# Side-chain swaps in an antibody Fv against SlyA

The target was the transcriptional regulator SlyA from Methanobacteriaceae, possibly a single domain of it.

Target sequence: MEEKKLGFLIANLFNDYTNYMNSYLKEMDLTLSQTRVLLVLALNNGVSIDYLAEKANIGKSSVTKSVKILEKKGFLTKEIDPEDNRRKIVKITKKGKEIQKAALQINNEIEESIISKIGENEIKTLKEQLITLDELIKN

Starting Fv, numbered sequentially along each chain: VH: QVQLLESGAVLARPGTSVKISCKASGFDILFYMMHWVKQRPGQGLEWIGGNFFVSNRPMYDPKFQGRVTITADTSTSTVFMELSSLRSEDTAVYYCARSKLNSLGYWGQGTLVTVSS VL: DIQMTQSPSSLSASVGDRVTITCKASQDISNELSWYQQKPEKAPKSLIYYATSLQDGVPSRFSGSGSGTDYTLTISSLQPEDFATYYCLQFYDAPYTFGGGTKVEIK

Co-folded model of the target and the binder:
């Protein structure tokens, strides 16, 4: 029997889940990283690139690429931070809020689909164990 | 409950245009890609195109490019397909459909368009 | 454009038979394939999405399998209400394309 190590399972699951999510988001011409940036902005508008990278849990270079693409699409704007002119503040537009709402809808449908296949109690337990593991690793 | 109600049958002459409608209920058409599918009598299904109205990002099969336009009136929750320069091979049933999880999960009942001289 | 080759174009089977329908894509479509059932003079009905996932309310005798370019719809025990035409659709890249269809006739 092939017992795979926990780290291998986590890495594969991350890649598989990311590809899975992106297959549903492509109709909106968005990636998972882009939807995470928009979500953080919808909750906390007018924030720095560093804040986005921390809260979206995405590398700073990936956030910078996502912000550039999203600005070109009209979903957010960049302006100079009035408290630190070396930094930029990122703000979500009205169109950005609309597309973020659409992305949230698709994410909810996907979550509901997973729960219906695996089971509500099983998913609840899995979420608790993932949170516990994350806490052990962070500290 | 999701429902798609299409407009009634149309008789048209070659060279003219037709605009058919699909009234949606149970969801907001802004947040889902809406598609149109053609089926000639006794034949298979053929994707025409779709549009994601929040971004207004229409996509069309090249076979229909230049003759088809997919639009919406969000205030009436209605999707439209306009097909111009009609030919006899455009005689078909036209279905509207909504995306659901990498599929066409909801379908209208279809609109028969008959093109005859 | 991605071509979908569906086979067979028609088949006859008896109630209780196992029926297998295949679709072959001209390139890897990464499981972005769905299956539809259409009865005469009715709109298509979604059966399977993402190659293997059963739509809500679809009987468990229907299943999807495959990956890459080769995909299969299986009806494990054919029922009288399964008399219909079946289509695959690739949802990987526009223009989205259907297979040619498989007409299932009951003997």
């Amino acid at each position: 029997m092939e017992e795979k190590k926990l780290g291998f399972l986590i890495a594969n699951l991350f890649n598989d889940y990311t590809n899975y999510m992106n297959s549903y988001l492509k109709e909106m011409d968005l990636t998972l990283s882009q939807t995470r940036v928009l979500l953080v902005l919808a909750l906390n508008n007018g924030v720095s690139i560093d804040y986005l990278a921390e809260k979206a849990n995405i590398g700073k270079s990936s956030v910078t690429k996502s912000v550039k693409i999203l600005e070109k699409k009209g979903f957010l704007t960049k302006e100079i931070d009035p408290e630190d002119n070396r930094r930029k503040i990122v703000k979500i537009t009205k169109k950005g809020k609309e597309i973020q709402k659409a992305a949230l809808q698709i994410n909810n449908e996907i979550e509901e689909s997973i729960i219906s296949k695996i089971g509500e109690n099983e998913i609840k337990t899995l979420k608790e164990q993932l949170i516990t593991l994350d806490e052990l690793i962070k500290n | 409950q999701v429902q798609l109600l299409e407009s009634g049958a149309v008789l048209a002459r070659p060279g003219t245009s037709v605009k058919i409608s699909c009234k949606a209920s149970g969801f907001d058409i802004l947040f889902y890609m809406m598609h149109w599918v053609k089926q000639r009598p006794g034949q298979g299904l053929e994707w025409i195109g779709g549009n994601f109205f929040v971004s207004n990002r229409p996509m069309y099969d090249p076979k229909f490019q230049g003759r088809v336009t997919i639009t919406a009136d969000t205030s009436t929750s209605t999707v439209f397909m306009e097909l111009s320069s009609l030919r006899s091979e455009d005689t078909a049933v036209y279905y509207c459909a909504r995306s659901k999880l990498n599929s066409l999960g909801y379908w209208g009942q279809g609109t028969l368009v008959t093109v005859s001289s | 454009d991605i071509q979908m080759t569906q086979s067979p174009s028609s088949l006859s089977a008896s109630v209780g038979d196992r029926v297998t329908i295949t679709c072959k894509a001209s390139q890897d479509i990464s499981n972005e394939l769905s299956w539809y059932q259409q009865k005469p003079e009715k709109a298509p009905k979604s059966l399977i999405y993402y190659a293997t996932s059963l739509q809500d309310g679809v009987p468990s005798r229907f299943s999807g399998s495959g990956s890459g370019t080769d995909y299969t719809l299986t009806i494990s025990s054919l029922q009288p209400e399964d008399f219909a035409t079946y289509y695959c659709l690739q949802f990987y890249d526009a223009p989205y394309t259907f297979g040619g269809g498989t007409k299932v006739e009951i003997k």

All structures and binding effects were computed, not measured, and may be mistaken.

## 1. VH R57Y + VH S99T + VL F91S

In the starting Fv, VH R57 formed a salt bridge with target D29 and VH S99 hydrogen-bonded to target E27. VL F91 lay against E27, its backbone bonded to target K26. With the three swaps, the design ranked far lower. No reliable binding mode emerged, so the cause was uncertain, although losing both a charge pair and an aromatic contact was a plausible cost.

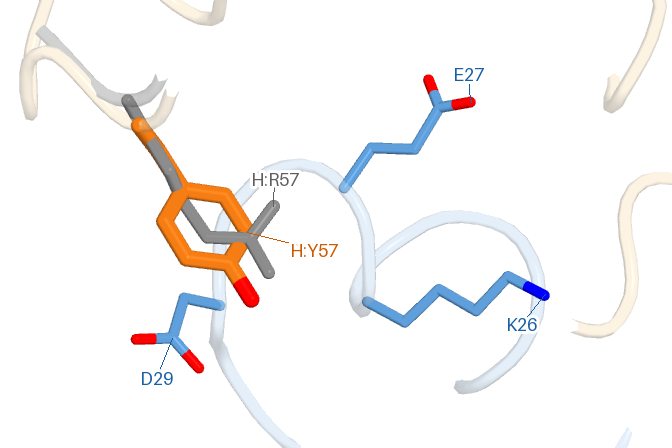
VH R57Y near target K26, E27 and D29, with the old side chain gray, the new one orange and target residues blue. The close-ups each come from a single predicted structure, whose polar contacts are dashed; the description keeps to bonds found in a majority of the models.

## 2. VH F52Y + VL Y50Q

VH F52 in CDR-H2 rested on target M28 and I99, and VL Y50 in CDR-L2 on target Y20. Predicted affinity was much lower, and the Fv could not be placed with confidence. Either swap may have been responsible: one brought a hydroxyl to a nonpolar patch, and the other removed an aromatic partner.

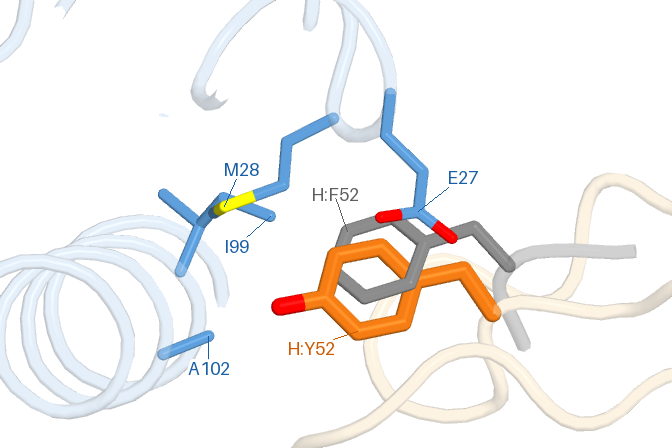
VH F52Y beside target E27, M28, I99 and A102.

## 3. VH Y32W + VH L101E + VL Y92F

VH Y32 hydrogen-bonded to target Q105 and E109, VH L101 lay against target Y24, E109 and I110, and the VL Y92 backbone bonded to target K26. The design was far inferior by the score and yielded no dependable complex. A carboxylate beside E109 and two hydrophobic side chains was the likeliest problem, though it was not tested alone.

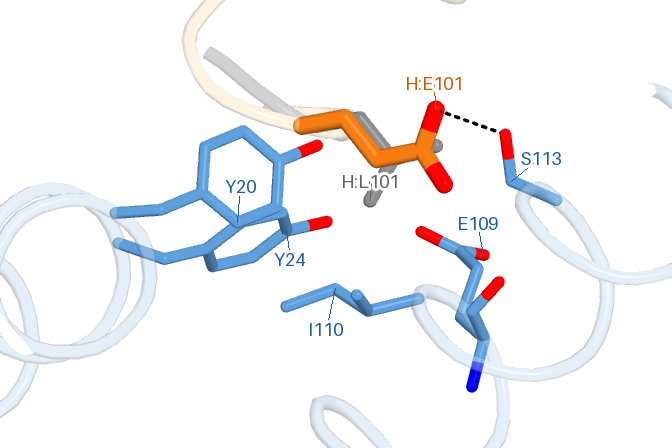
VH L101E among target Y20, Y24, E109, I110 and S113.

## 4. VH F52R + VH S99K

These swaps replaced the phenyl ring on target M28 and I99 and the hydroxyl bonded to target E27. The modelled interface deteriorated sharply, leaving no trustworthy contacts to inspect. Despite the acidic residues nearby, long charged side chains probably fitted one or both sites poorly. The starting Fv remained the parent.

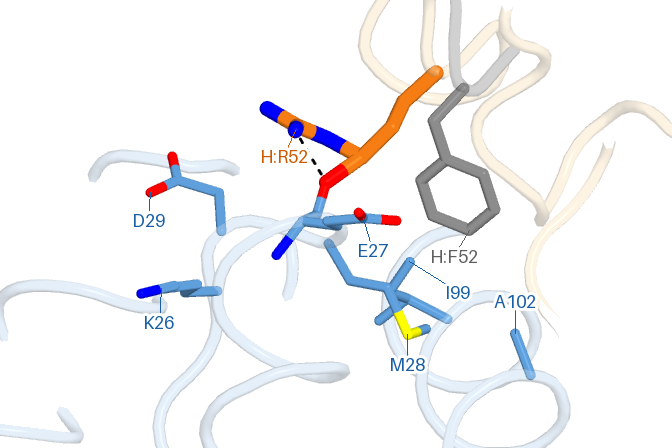
VH F52R near target E27, M28, D29 and I99.

## 5. VH F31Y + VH V54L + VH S55I + VH N102L

VH F31 contacted target K101 and A102, VH V54 met target E98 and I99, and VH S55 only grazed target K95. VH N102 lay against target Y24 and bonded to the target S23 backbone. This design ranked higher and became the parent.

VH Y31 and L54 kept their predecessors' partners, VH I55 reached target M28 and F75, and VH L102 covered S23 and Y24. VL E32 gained a hydrogen bond to S23, while VH Y32 lost its bond to target Q105. Wider nonpolar contact probably outweighed the lost bonds, but no single swap could be credited.

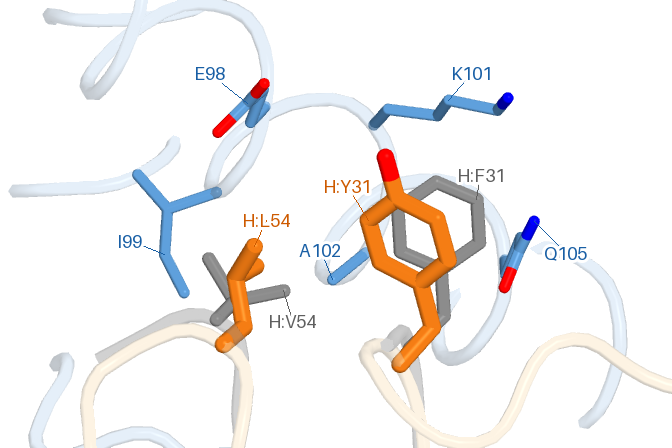
VH F31Y + VH V54L against target E98, I99, K101, A102 and Q105.

## 6. VH K100H + VL E32Q

VH K100 in CDR-H3 had no lasting partner, whereas VL E32 bonded to target S23 and formed a salt bridge with target K26. Predicted affinity was higher, and both swaps were carried forward.

VH H100 just reached target E109, and VL Q32 stayed against S23 while hydrogen-bonding to K26. VH Y32 regained its bond to target Q105, and VL Y92 lost its backbone bond to K26. The salt bridge appeared dispensable, but these exchanges did not clearly explain the gain.

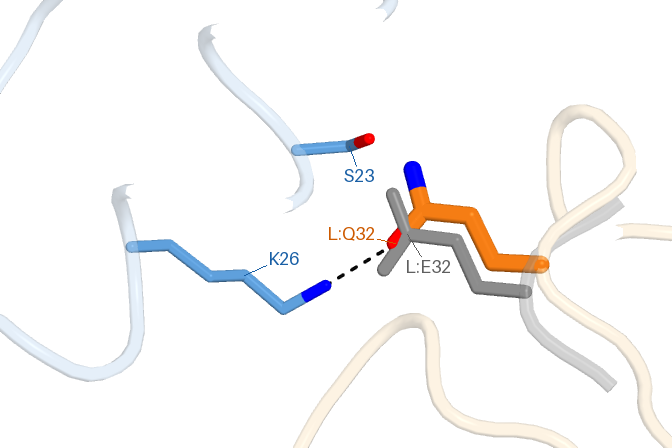
VL E32Q next to target S23 and K26.

## 7. VH Y31W + VL S53E

VH Y31 sat against target K101 and A102, and VL S53 brushed target K117. The design was inferior to the parent by the score and was dropped.

VL E53 formed a salt bridge with K117, which also gained a hydrogen bond from VL Y49. However, VH W31 traded A102 for target Q105, VH I55 lost target M28, and VH L101 lost target I110. The bulkier indole may have shifted the Fv, costing more in hydrophobic contact than the polar bonds returned.

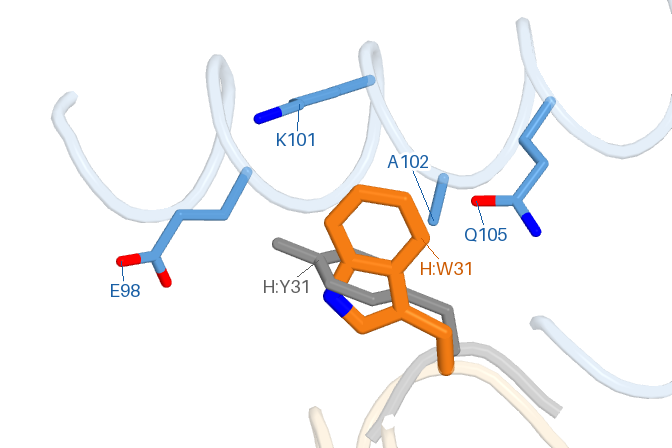
VH Y31W beside target E98, K101, A102 and Q105.

## 8. VH M33F + VL Q55M + VL Y96R

VH M33 rested against target E27, VL Q55 had no persistent contact, and VL Y96 in CDR-L3 skimmed target K26. The modelled interface improved, making this design the parent.

VL R96 formed a salt bridge with E27, VH F33 stayed against E27, and VL M55 lightly met target K117. VH H100 now bonded to target E109, VH Y31 reached target Q105, and the backbone bond to K26 passed from VL F91 to VL Y92. VH Y32 lost its Q105 bond, and VH I55 left target M28. Pairing E27 with a positive charge was a likely, though not isolated, source of the gain.

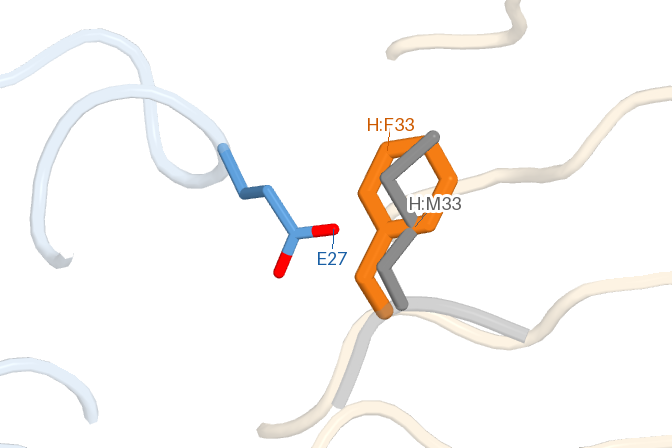
VH M33F against target E27.

## 9. VL Y50L + VL L54G + VL D56E + VL R96S

VL Y50 contacted target Y20, the VL L54 backbone bonded to target K117, VL D56 bonded to target S116, and VL R96 paired with target E27. Predicted affinity was far lower.

VL L50 moved to target Y24, and the other three positions disengaged. The VH R98 salt bridge to target E109 and the VH S99 bond to E27 also disappeared, while VH I55 exchanged target F75 for M28. A new bond from VL Y49 to target S113 apparently could not offset so many polar losses.

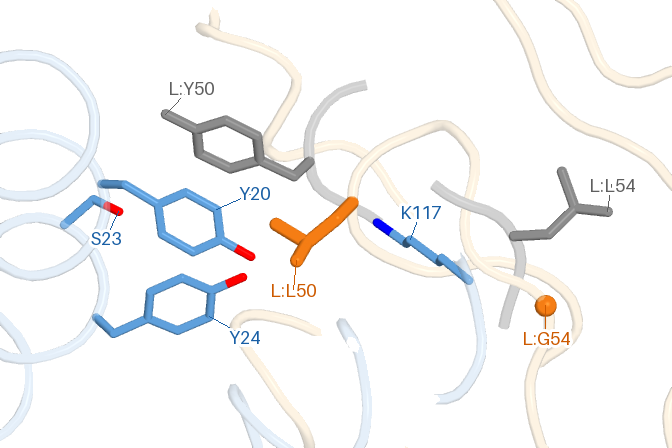
VL Y50L + VL L54G near target Y20, S23, Y24 and K117.

## 10. VH Y32N + VH R98H

Both original residues engaged target E109: VH R98 through a salt bridge, and VH Y32 through a hydrogen bond while also lying against target I106. The design ranked below the parent.

VH N32 bonded to target Q105 instead, VH H98 made no lasting contact, and VH H100 lost its E109 bond. VH Y31 shifted from Q105 toward target E98. Stripping E109 of its polar partners probably explained the decline.

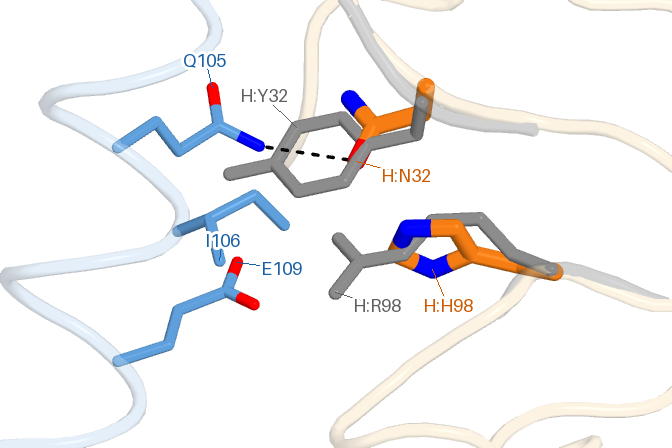
VH Y32N + VH R98H near target Q105, I106 and E109.

## 11. VH Y32H + VH N56D + VH P58E

VH Y32 contacted target I106 and E109, while VH N56 and P58 in CDR-H2 had no stable partners. Predicted affinity was essentially unchanged, and the parent was retained.

VH H32 only grazed target Q105 and E109, VH H100 lost its E109 bond, and neither new acid engaged the target. Possible compensation came from VH I55 meeting target M28, VH R57 bonding to the target E27 backbone, and VL Y50 reaching target Y24.

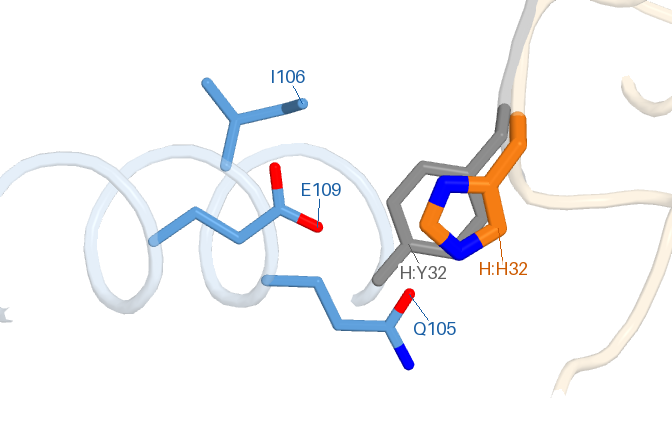
VH Y32H near target Q105, I106 and E109.

## 12. VH Y32H + VH N56D

Here the tyrosine on target I106 and E109 and the unengaged asparagine were swapped again, with VH P58 left intact. The design ranked about level with the parent, which stayed.

VH H32 again made only marginal contact, VH D56 made none, and the VH H100 bond was lost. Design 11's extra contacts did not recur, so they and VH P58E apparently mattered little. With VH R98 retained, the two hydrogen bonds to E109 seemed expendable, which pointed tentatively to the salt bridge as the costly loss in design 10.

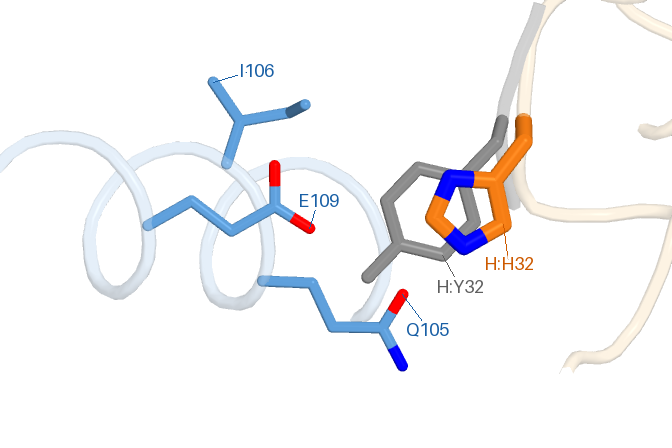
VH Y32H with target Q105, I106 and E109.

## 13. VH Y32K + VH F52K + VH L54W + VH L101H

VH Y32 contacted target I106 and E109, VH F52 covered target M28 and I99, and VH L54 met target E98 and I99. VH L101 lay among target Y24, E109, I110 and S113. By the score, the design was far inferior, and its placement on the target was unresolved. As in designs 2 to 4, greater polarity at VH 52 or 101 was a plausible cause, though tryptophan may also have crowded I99.

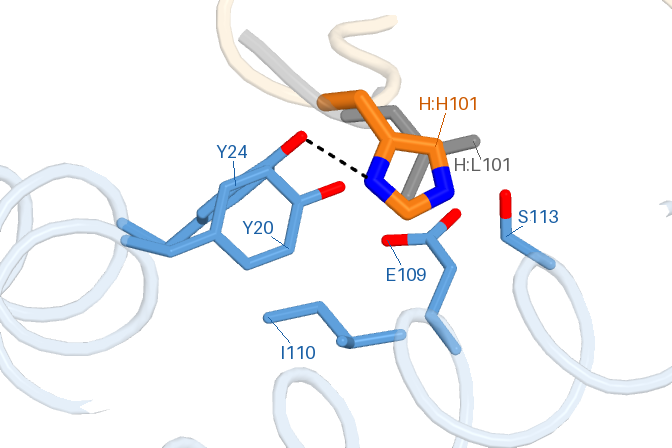
VH L101H among target Y20, Y24, E109, I110 and S113.

## 14. VH L54G + VH I55T + VL Y49F + VL L54S

VH L54 contacted target E98 and I99, and VH I55 contacted target F75. The framework residue VL Y49 brushed target Y20, Y24, S113 and K117, and the VL L54 backbone bonded to K117. The modelled interface deteriorated.

VH T55 kept F75 and VL F49 settled against S113, but VH G54 scarcely reached the target and VL S54 disengaged. VH Y31 lost target K101 and Q105, and VH R57 no longer lay against target D29. Smaller side chains probably left the CDR-H2 patch underfilled.

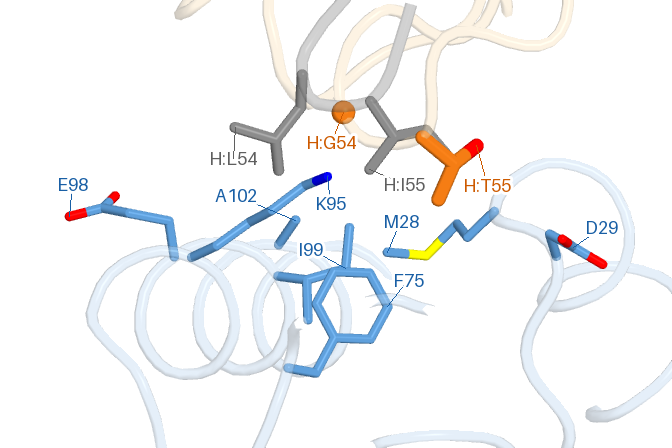
VH I55T + VH L54G near target M28, F75, K95, E98 and I99.

## 15. VH F33W + VL Q32G + VL Y49V + VL Y50F

VH F33 rested on target E27, VL Q32 on target S23 and VL Y50 on target Y20, while VL Y49 made only glancing contacts. The design ranked far below the parent.

VH W33 added a bond to the E27 backbone and VL F50 kept Y20, but VL G32 and V49 lost contact. VH S99 lost its E27 bond, VH Y31 left target Q105, and VH I55 left target F75. A thinner VL surface, crowding by tryptophan, or both may have unseated the Fv.

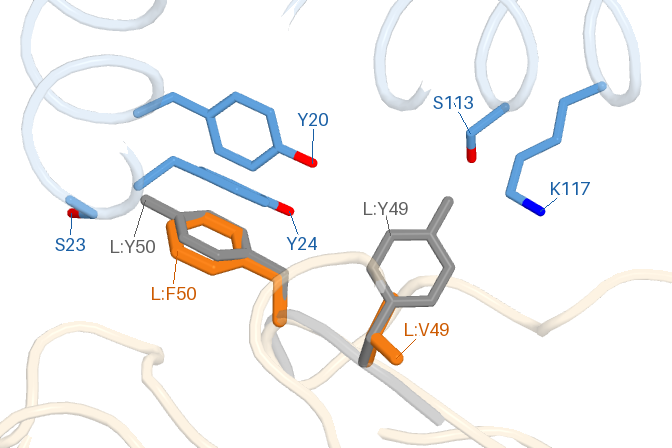
VL Y50F + VL Y49V near target Y20, S23, Y24, S113 and K117.

## What the predictions favored against SlyA

Design 8, carrying the swaps from designs 5, 6 and 8, was the best overall. It ranked far higher than the start, with a moderately confident predicted interface.

Final Fv: VH: QVQLLESGAVLARPGTSVKISCKASGFDILYYFMHWVKQRPGQGLEWIGGNFFLINRPMYDPKFQGRVTITADTSTSTVFMELSSLRSEDTAVYYCARSHLLSLGYWGQGTLVTVSS VL: DIQMTQSPSSLSASVGDRVTITCKASQDISNQLSWYQQKPEKAPKSLIYYATSLMDGVPSRFSGSGSGTDYTLTISSLQPEDFATYYCLQFYDAPRTFGGGTKVEIK

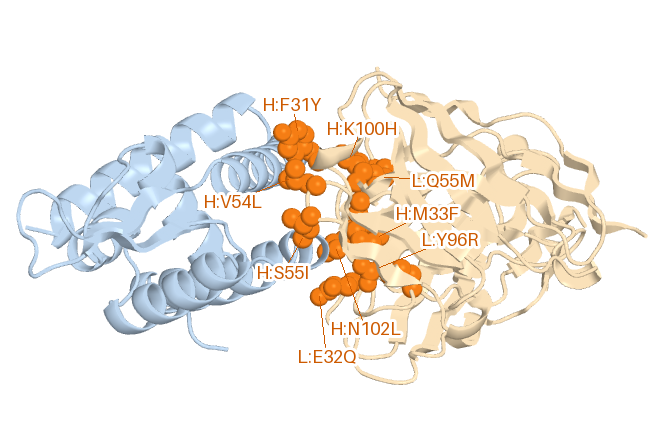
The final complex, with the target pale blue, the Fv pale orange and side chains that differ from the start as orange spheres.

The predictions favored nonpolar side chains on two largely helical patches. VH F52, L54 and I55 covered target M28, I99 and F75, while VH L101 and L102 covered target Y24 and I110. Aromatic rings flanked them, with VH Y31 on target K101 and A102 and VL Y50 on target Y20.

The favored design also paired three target acids with arginines: D29 with VH R57, E109 with VH R98, and E27 with VL R96, supported by the small hydroxyl side chain of VH S99 and the ring of VH F33. Neutral VL Q32 sufficed beside target S23, and VL L54 and D56 supplied hydrogen bonds to target K117 and S116. VH 32 tolerated histidine, and VH 56 and 58 tolerated acids.

The predictions disfavored added polarity at VH 52 or 101, removal of the arginines, and shrinking VH 54 or the contacting VL side chains. Every design that introduced tryptophan also ranked lower. Because swaps always came in groups, these preferences remained inferences.